Reading a nanobody against a cold-shock-type domain, one substitution at a time

Some protein surfaces offer a binder one clear handle. This one offers several small ones of different kinds. Oily side chains (I2, I27, V49 and V56) sit on strands, close to polar and charged neighbors: H20, R22, D24 and H25. A glycine-rich stretch around G51 and G52 leaves backbone exposed. A binder has to cover the oily patches and still satisfy the polar groups beside them.

The target is a CSD domain-containing protein from Rubrivirga, and CSD stands for cold-shock domain, a small fold known for binding nucleic acids. Its sequence, as modelled here: MIKGTITQFDARRGTGFVRHHRGDHGIPFSLRHAADHDLAHGDAVEFTVRGGKAGVAAHGVRRVRATS

The binder is a nanobody, numbered straight along its chain. The starting sequence: QVQLQESGGGLVQAGGSLRLSCAASGRFFWYLIIGWFRQAPGKEREFVAAIAIIDDETKYVDSVKGRFTISRDNSKNTVYLEMNSLKPEDTAVYYCGAQWFTDEIGEDVSDYQYWGQGTQVTVSS

This is the structural model for those sequences.
Amino acid sequence: MIKGTITQFDARRGTGFVRHHRGDHGIPFSLRHAADHDLAHGDAVEFTVRGGKAGVAAHGVRRVRATS
Amino acid sequence: QVQLQESGGGLVQAGGSLRLSCAASGRFFWYLIIGWFRQAPGKEREFVAAIAIIDDETKYVDSVKGRFTISRDNSKNTVYLEMNSLKPEDTAVYYCGAQWFTDEIGEDVSDYQYWGQGTQVTVSS
Repeated sequence: MIKGTITQFDARRGTGFVRHHRGDHGIPFSLRHAADHDLAHGDAVEFTVRGGKAGVAAHGVRRVRATS
Repeated sequence: QVQLQESGGGLVQAGGSLRLSCAASGRFFWYLIIGWFRQAPGKEREFVAAIAIIDDETKYVDSVKGRFTISRDNSKNTVYLEMNSLKPEDTAVYYCGAQWFTDEIGEDVSDYQYWGQGTQVTVSS
């Protein structure tokens, strides 16, 4: 899992972007492939990256708790 | 989506050195694991070394530890394999491959989704 931050999120469309702090580009994601559905801009998350015909996307996006 | 280009192969005497390059195209270089594999005539393609770009974690097959070094140059989206103390048994076509980042660097050909064309390394005695 890659750790990162949601840098954009459109709640109406259920889509957004995530980025690791060393990463050079935000990776698109959709709630259709996310593990959590209550995501928002600025959330600390973890995710995986998948490639395909439609391009690169983040999958399994879920919020990382900033506790302990 | 990801295109890979190897270079730097050639003919070298035993005990010599070569540096292979793998140039990666694409906008998500930081999210890749880049690995080197090799294939000698009549043998299956085997893992040599890999680096995860996001955290610089590396992995090597035992037979090359201490002799080969994998590294990267982020300004050029390029990964290098510096091969020292070369032996005739290192003779092979060397391929670079890429997989998307995962917690465990893959050592199997099937773990890698993108491949370059290969570059020949020949070590003579």

Everything below, structures and rankings alike, is computed by a prediction model rather than measured, and real binding may differ.

In the starting model, the binder's first loop does much of the work. R27 lies against the target's H25, F28 covers H25, I27 and V56, and W30 rests on R22, G23 and D24. Y31 reaches I2, H20, G23, I27 and V49, and its side chain hydrogen-bonds to the backbone of H20 and H25. In the second loop, I54 touches H20 and D56 forms a salt bridge with R22. In the third, W100 covers V49, R50, G51 and V56, F101 meets I2, and D103 hydrogen-bonds to the backbone of M1. This is the first working design, and each candidate is compared with the best one so far.

What happens if two edge positions change gently? The first candidate combines R27K, at the residue lying on H25, with Y114H, in the third loop, where the tyrosine only grazes G51. It ranks about level, so the working design stays as it is. K27 still sits on H25, H114 finds no steady partner, and Q1 loses its hydrogen bond to the backbone of G52. Lysine keeps arginine's positive charge, which may be why so little changes.

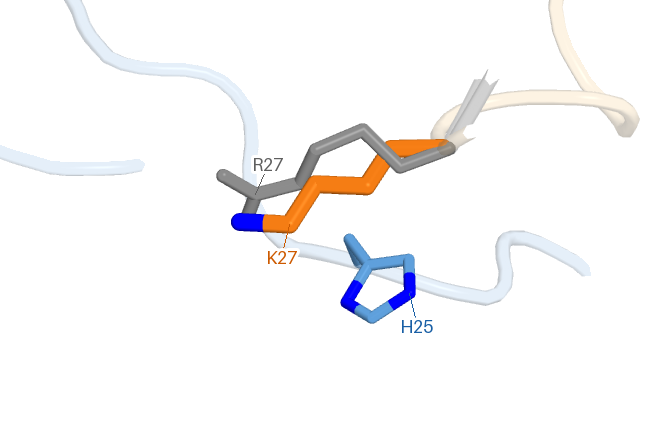
R27K beside the target's H25, with the old side chain in gray, the new one in orange and target residues in blue. The close-ups each come from a single predicted structure, whose polar contacts are dashed; the text counts only contacts that most of the models share.

Can F28 and F101 both give up their rings? F28L trims the residue covering H25, I27 and V56, while F101E puts a charge where phenylalanine met I2. The pair ranks far lower and is dropped. The model no longer settles on a binding arrangement it trusts, so there are no new contacts to read. A charge facing oily I2 is a plausible problem, but the two substitutions can't be separated here.

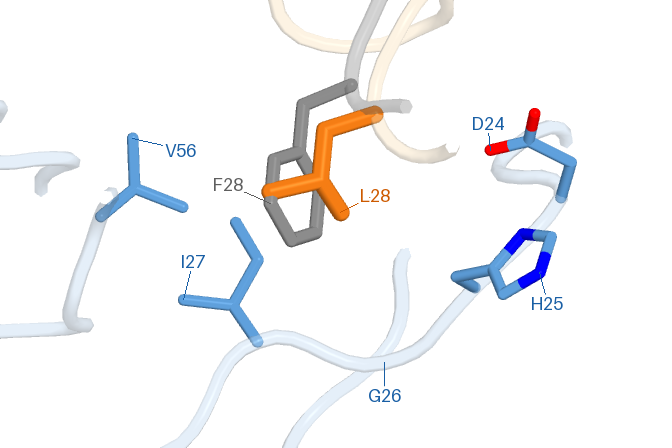
F28L near the target's H25, I27 and V56.

Does the shape of an oily side chain matter at position 54? I54L swaps one aliphatic residue for another of the same size. The isoleucine touches H20, and its backbone hydrogen-bonds to R22. This candidate ranks higher, and L54 is carried forward. The leucine keeps both interactions and adds contact with I2, perhaps because its different branching lets it reach that oily neighbor.

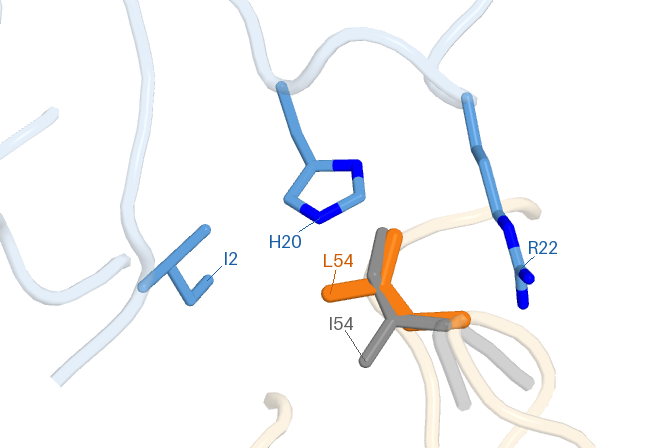
I54L near the target's I2, H20 and R22.

What if the first loop becomes more polar at two places? F28T replaces the ring resting on I27 and V56, and W30D replaces the tryptophan lying over R22, G23 and D24. Together they rank far lower, and the working design is kept. No dependable pose comes back. Threonine is small for the oily patch, and aspartate would bring negative charge near D24; either could contribute, and the test doesn't say which.

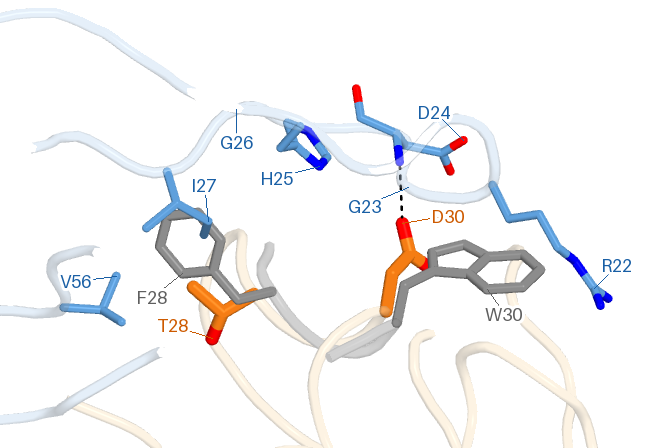
W30D and F28T near the target's R22, D24, I27 and V56.

Could a larger residue make more of the target's first residue? D103Y, in the third loop, replaces an aspartate that makes only slight contact with M1. It ranks lower and is set aside. Y103 does lie on M1, as its size would suggest, but Y31 loses its contact with I2. The likeliest reading is that the gain at the edge doesn't repay a loss nearer the center.

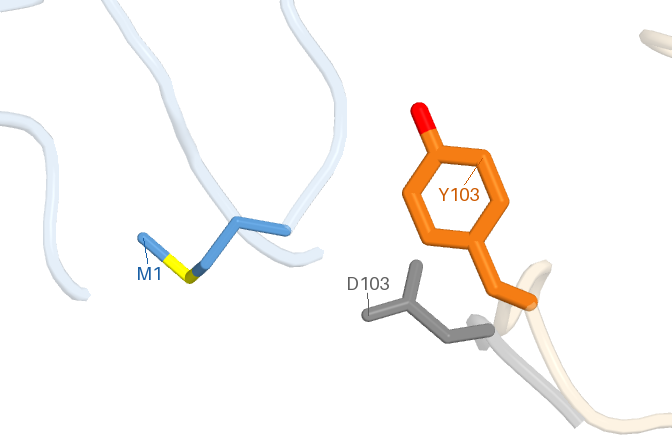
D103Y beside the target's M1.

How much freedom do the neighbors W30 and Y31 have? This candidate carries W30M, at the residue over R22, G23 and D24, and Y31P, at the tyrosine that touches I2, H20, G23 and I27 and hydrogen-bonds to the backbone of H20. It ranks far lower, so neither substitution is kept. The predicted interface is lost. Proline has neither an aromatic ring nor a hydroxyl, which probably hurts, though the methionine's share is unknown.

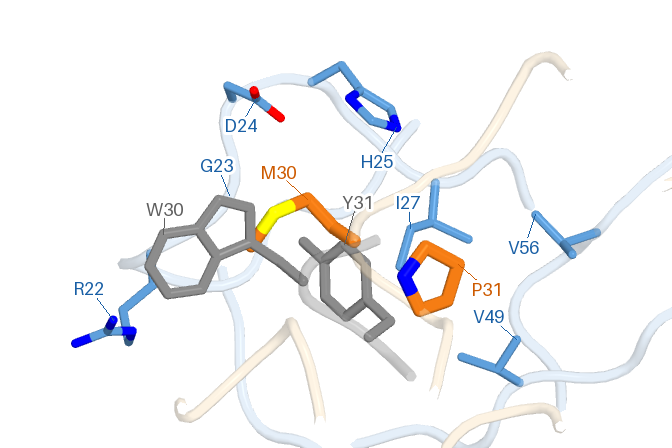
Y31P and W30M near the target's R22, G23, D24 and I27.

Is the ring of Y31 enough without its hydroxyl? Y31F removes that group and with it the side chain's hydrogen bond to the backbone of H20. D103G comes along, replacing the aspartate that grazes M1. The pair ranks far lower, and the working design stands. The model offers no pose to trust. Losing the hydroxyl is a reasonable suspect, but D103G changed too, so the point isn't proven.

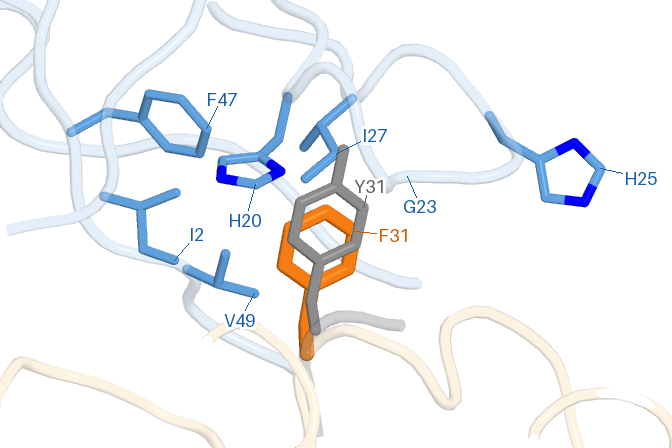
Y31F near the target's I2, H20, G23 and I27.

Can a small polar residue stand in for the tryptophan of the third loop? W100N replaces the side chain covering V49, R50 and V56, while R27E reverses the charge on the residue next to H25. This candidate ranks far lower and is discarded. Again no reliable contacts remain. Asparagine is too small and polar to cover two valines as tryptophan does, which may explain much of the drop, but the charge reversal could share the blame.

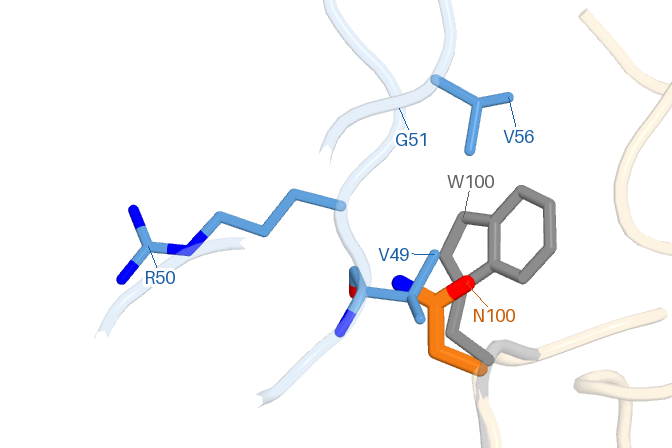
W100N laid onto the earlier design's pose, near the target's V49, R50, G51 and V56.

Does the leucine now at position 54 need its bulk? L54A cuts it back to a single methyl group. L54 touches I2 and H20, with a backbone hydrogen bond to R22. The candidate ranks lower, and L54 stays. A54 still meets I2, but its backbone now bonds to H20 instead. Elsewhere W30 gains H20, Y31 gains F47 and F101 gains M1, while Y31 loses G23 and W100 loses R50. The smaller side chain probably fills the site less well, and the rest of the interface shifts without making up for it.

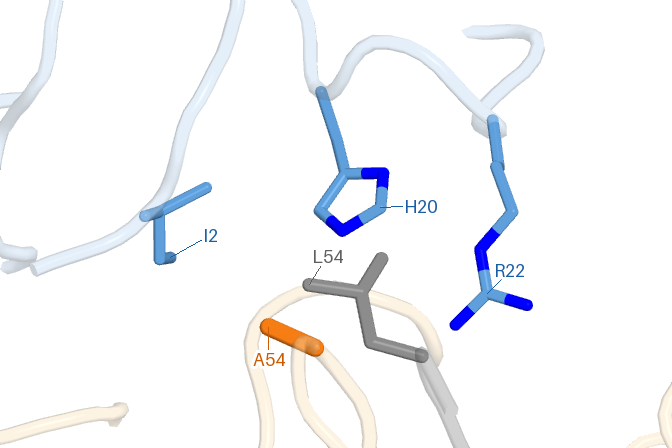
L54A near the target's I2, H20 and R22.

What does Y31 do that a plain oily side chain can't? Y31L is tested alone, at the tyrosine that touches I2, H20, G23 and I27 and bonds to the backbone of H20. It ranks far lower, and the tyrosine is retained. No confident interface survives. Leucine is oily but has no ring and cannot form the hydrogen bond, so oiliness alone seems insufficient.

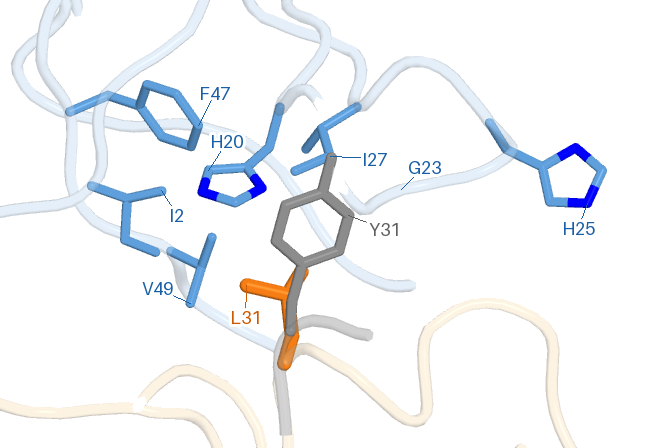
Y31L near the target's I2, H20, G23 and I27.

Then would a polar side chain without a ring do? Y31Q, also alone, puts an amide where the tyrosine makes those same contacts. It too ranks far lower, and the working design is unchanged. The model finds no arrangement it can stand behind. Glutamine can hydrogen-bond but lacks the aromatic surface, which suggests that polarity alone is not enough either.

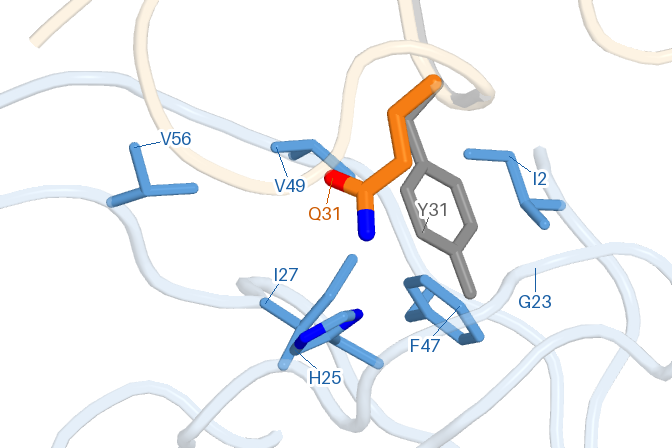
Y31Q laid onto the earlier design's pose, near the target's I2, G23 and I27.

Can both aromatic residues of the first loop shrink together? F28L trims the ring on I27 and V56, and Y31S keeps a hydroxyl but loses the tyrosine's ring, which lies among I2, H20, G23 and I27. The candidate ranks far lower and goes no further. Its contacts can't be read with any confidence. Two aromatic surfaces vanish at once, a likely cause, though not one that can be divided between them.

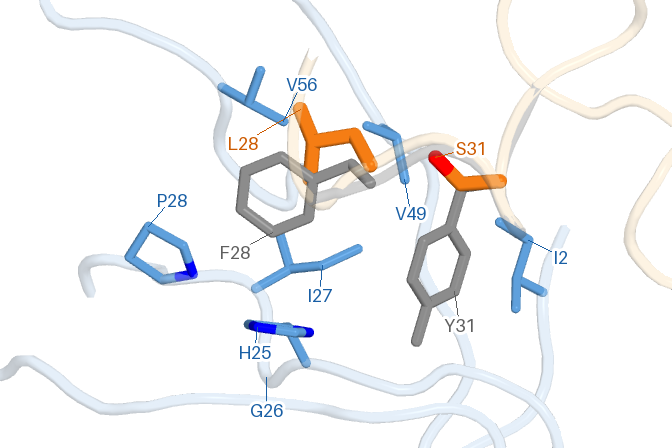
Y31S and F28L laid onto the earlier design's pose, near the target's I2, I27 and V56.

Is F28 there for its oiliness or for its ring? F28I, tested alone, keeps an oily side chain against I27 and V56 but makes it aliphatic. It ranks far lower, and F28 stays. No trusted pose is left. Since isoleucine is oily as well, the flat aromatic ring itself appears to matter here.

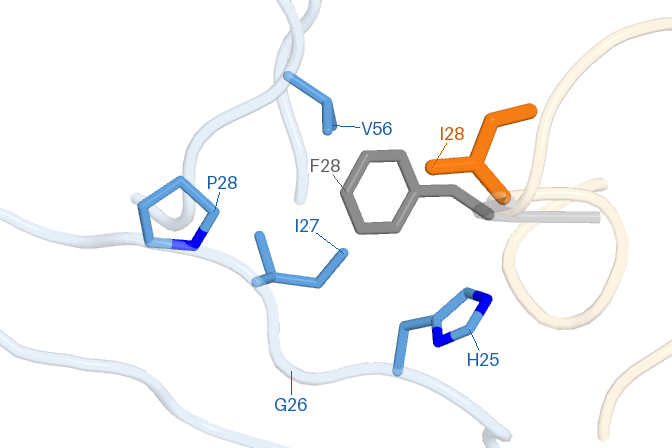
F28I near the target's H25, I27 and V56.

Does proline at position 31 fare differently with a different partner? Y31P again replaces the tyrosine touching I2, H20, G23 and I27, this time with Y114S, at the residue grazing G51. The pair ranks far lower, and the working design holds. The interface again fails to resolve. The missing ring and hydroxyl are the likelier problem, since Y114 had little contact to lose, but Y31P has not been seen alone.

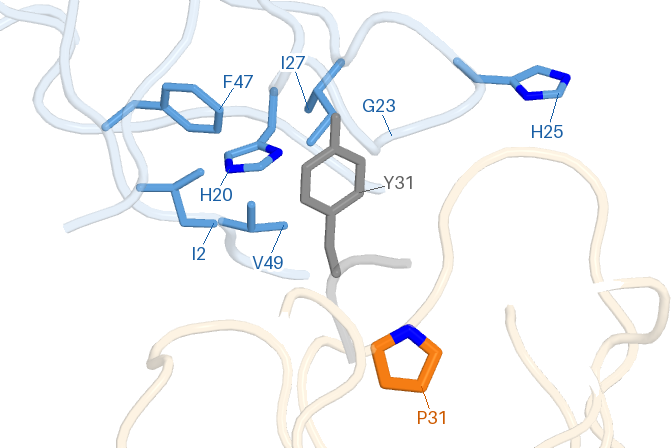
Y31P laid onto the earlier design's pose, near the target's I2, H20, G23 and I27.

Can the first loop carry a negative charge at position 30? W30E replaces the tryptophan over R22, G23 and D24, and F101V trims the phenylalanine on I2. This candidate ranks higher, and both substitutions are carried forward. E30 touches G23, D24 and H25, and its side chain hydrogen-bonds to H25 and to the backbone of D24 and H25, despite the like charge of D24 close by. V101 stays on I2. L54 gains R22 but loses I2, and Y31 loses G23. The new hydrogen bonds probably outweigh the repulsion, though F101V may also help.

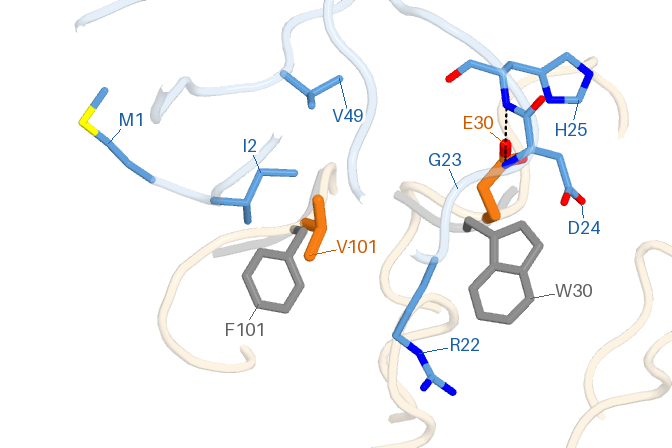
W30E and F101V near the target's I2, G23, D24 and H25.

What if one ring gains a hydroxyl and another ring is added nearby? F28Y modifies the residue on H25, I27 and V56, and D55W replaces a second-loop aspartate that only grazes R22. The candidate ranks higher, and both substitutions are kept. Y28 holds the same three contacts, W55 lies on I2, and Q1 now touches G52, while D103 loses its bond to the backbone of M1. The added oily contact with I2 is a plausible reason, but the two changes aren't separated.

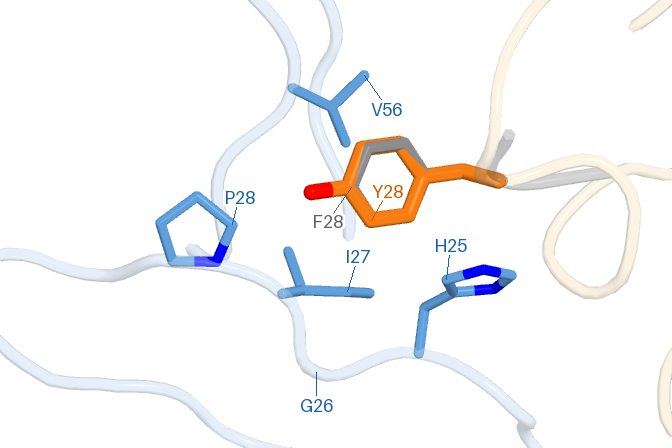
F28Y near the target's H25, I27 and V56.

That last candidate is the overall best, and it ranks far higher than the starting design. It carries F28Y, W30E, I54L, D55W and F101V: QVQLQESGGGLVQAGGSLRLSCAASGRYFEYLIIGWFRQAPGKEREFVAAIAILWDETKYVDSVKGRFTISRDNSKNTVYLEMNSLKPEDTAVYYCGAQWVTDEIGEDVSDYQYWGQGTQVTVSS

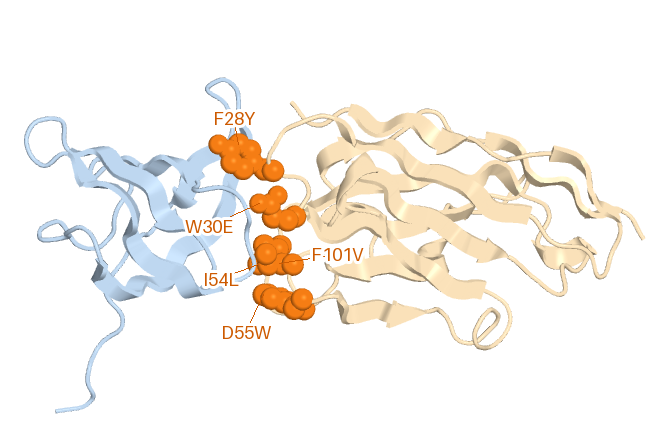
The whole final complex, with the target in pale blue, the binder in pale orange and the side chains that differ from the start as orange spheres.

What do the predictions favor against this target? Above all, an aromatic residue at 28, over H25, I27 and V56: phenylalanine and tyrosine both serve, while isoleucine alone fails. Position 31 favors tyrosine, with a ring among I2, H20, G23 and I27 and a hydroxyl for the backbone; leucine and glutamine each fail alone, and no replacement tried there holds up. Position 54 favors leucine over isoleucine, and over alanine, which is too small. Position 30 can take a glutamate that hydrogen-bonds around D24 and H25, but aspartate failed alongside F28T, so this is no general license for negative charge.

Other lessons are looser. A broad aromatic residue at 100 suits V49 and V56, though its one replacement came with R27E. Near I2, a modest oily residue at 101 and a tryptophan at 55 look favorable, but each arrived with a partner; a charge at 101 is best avoided. At 27, keeping a positive charge by H25 looks safe. At 103, reaching for M1 with a bulky ring isn't favored.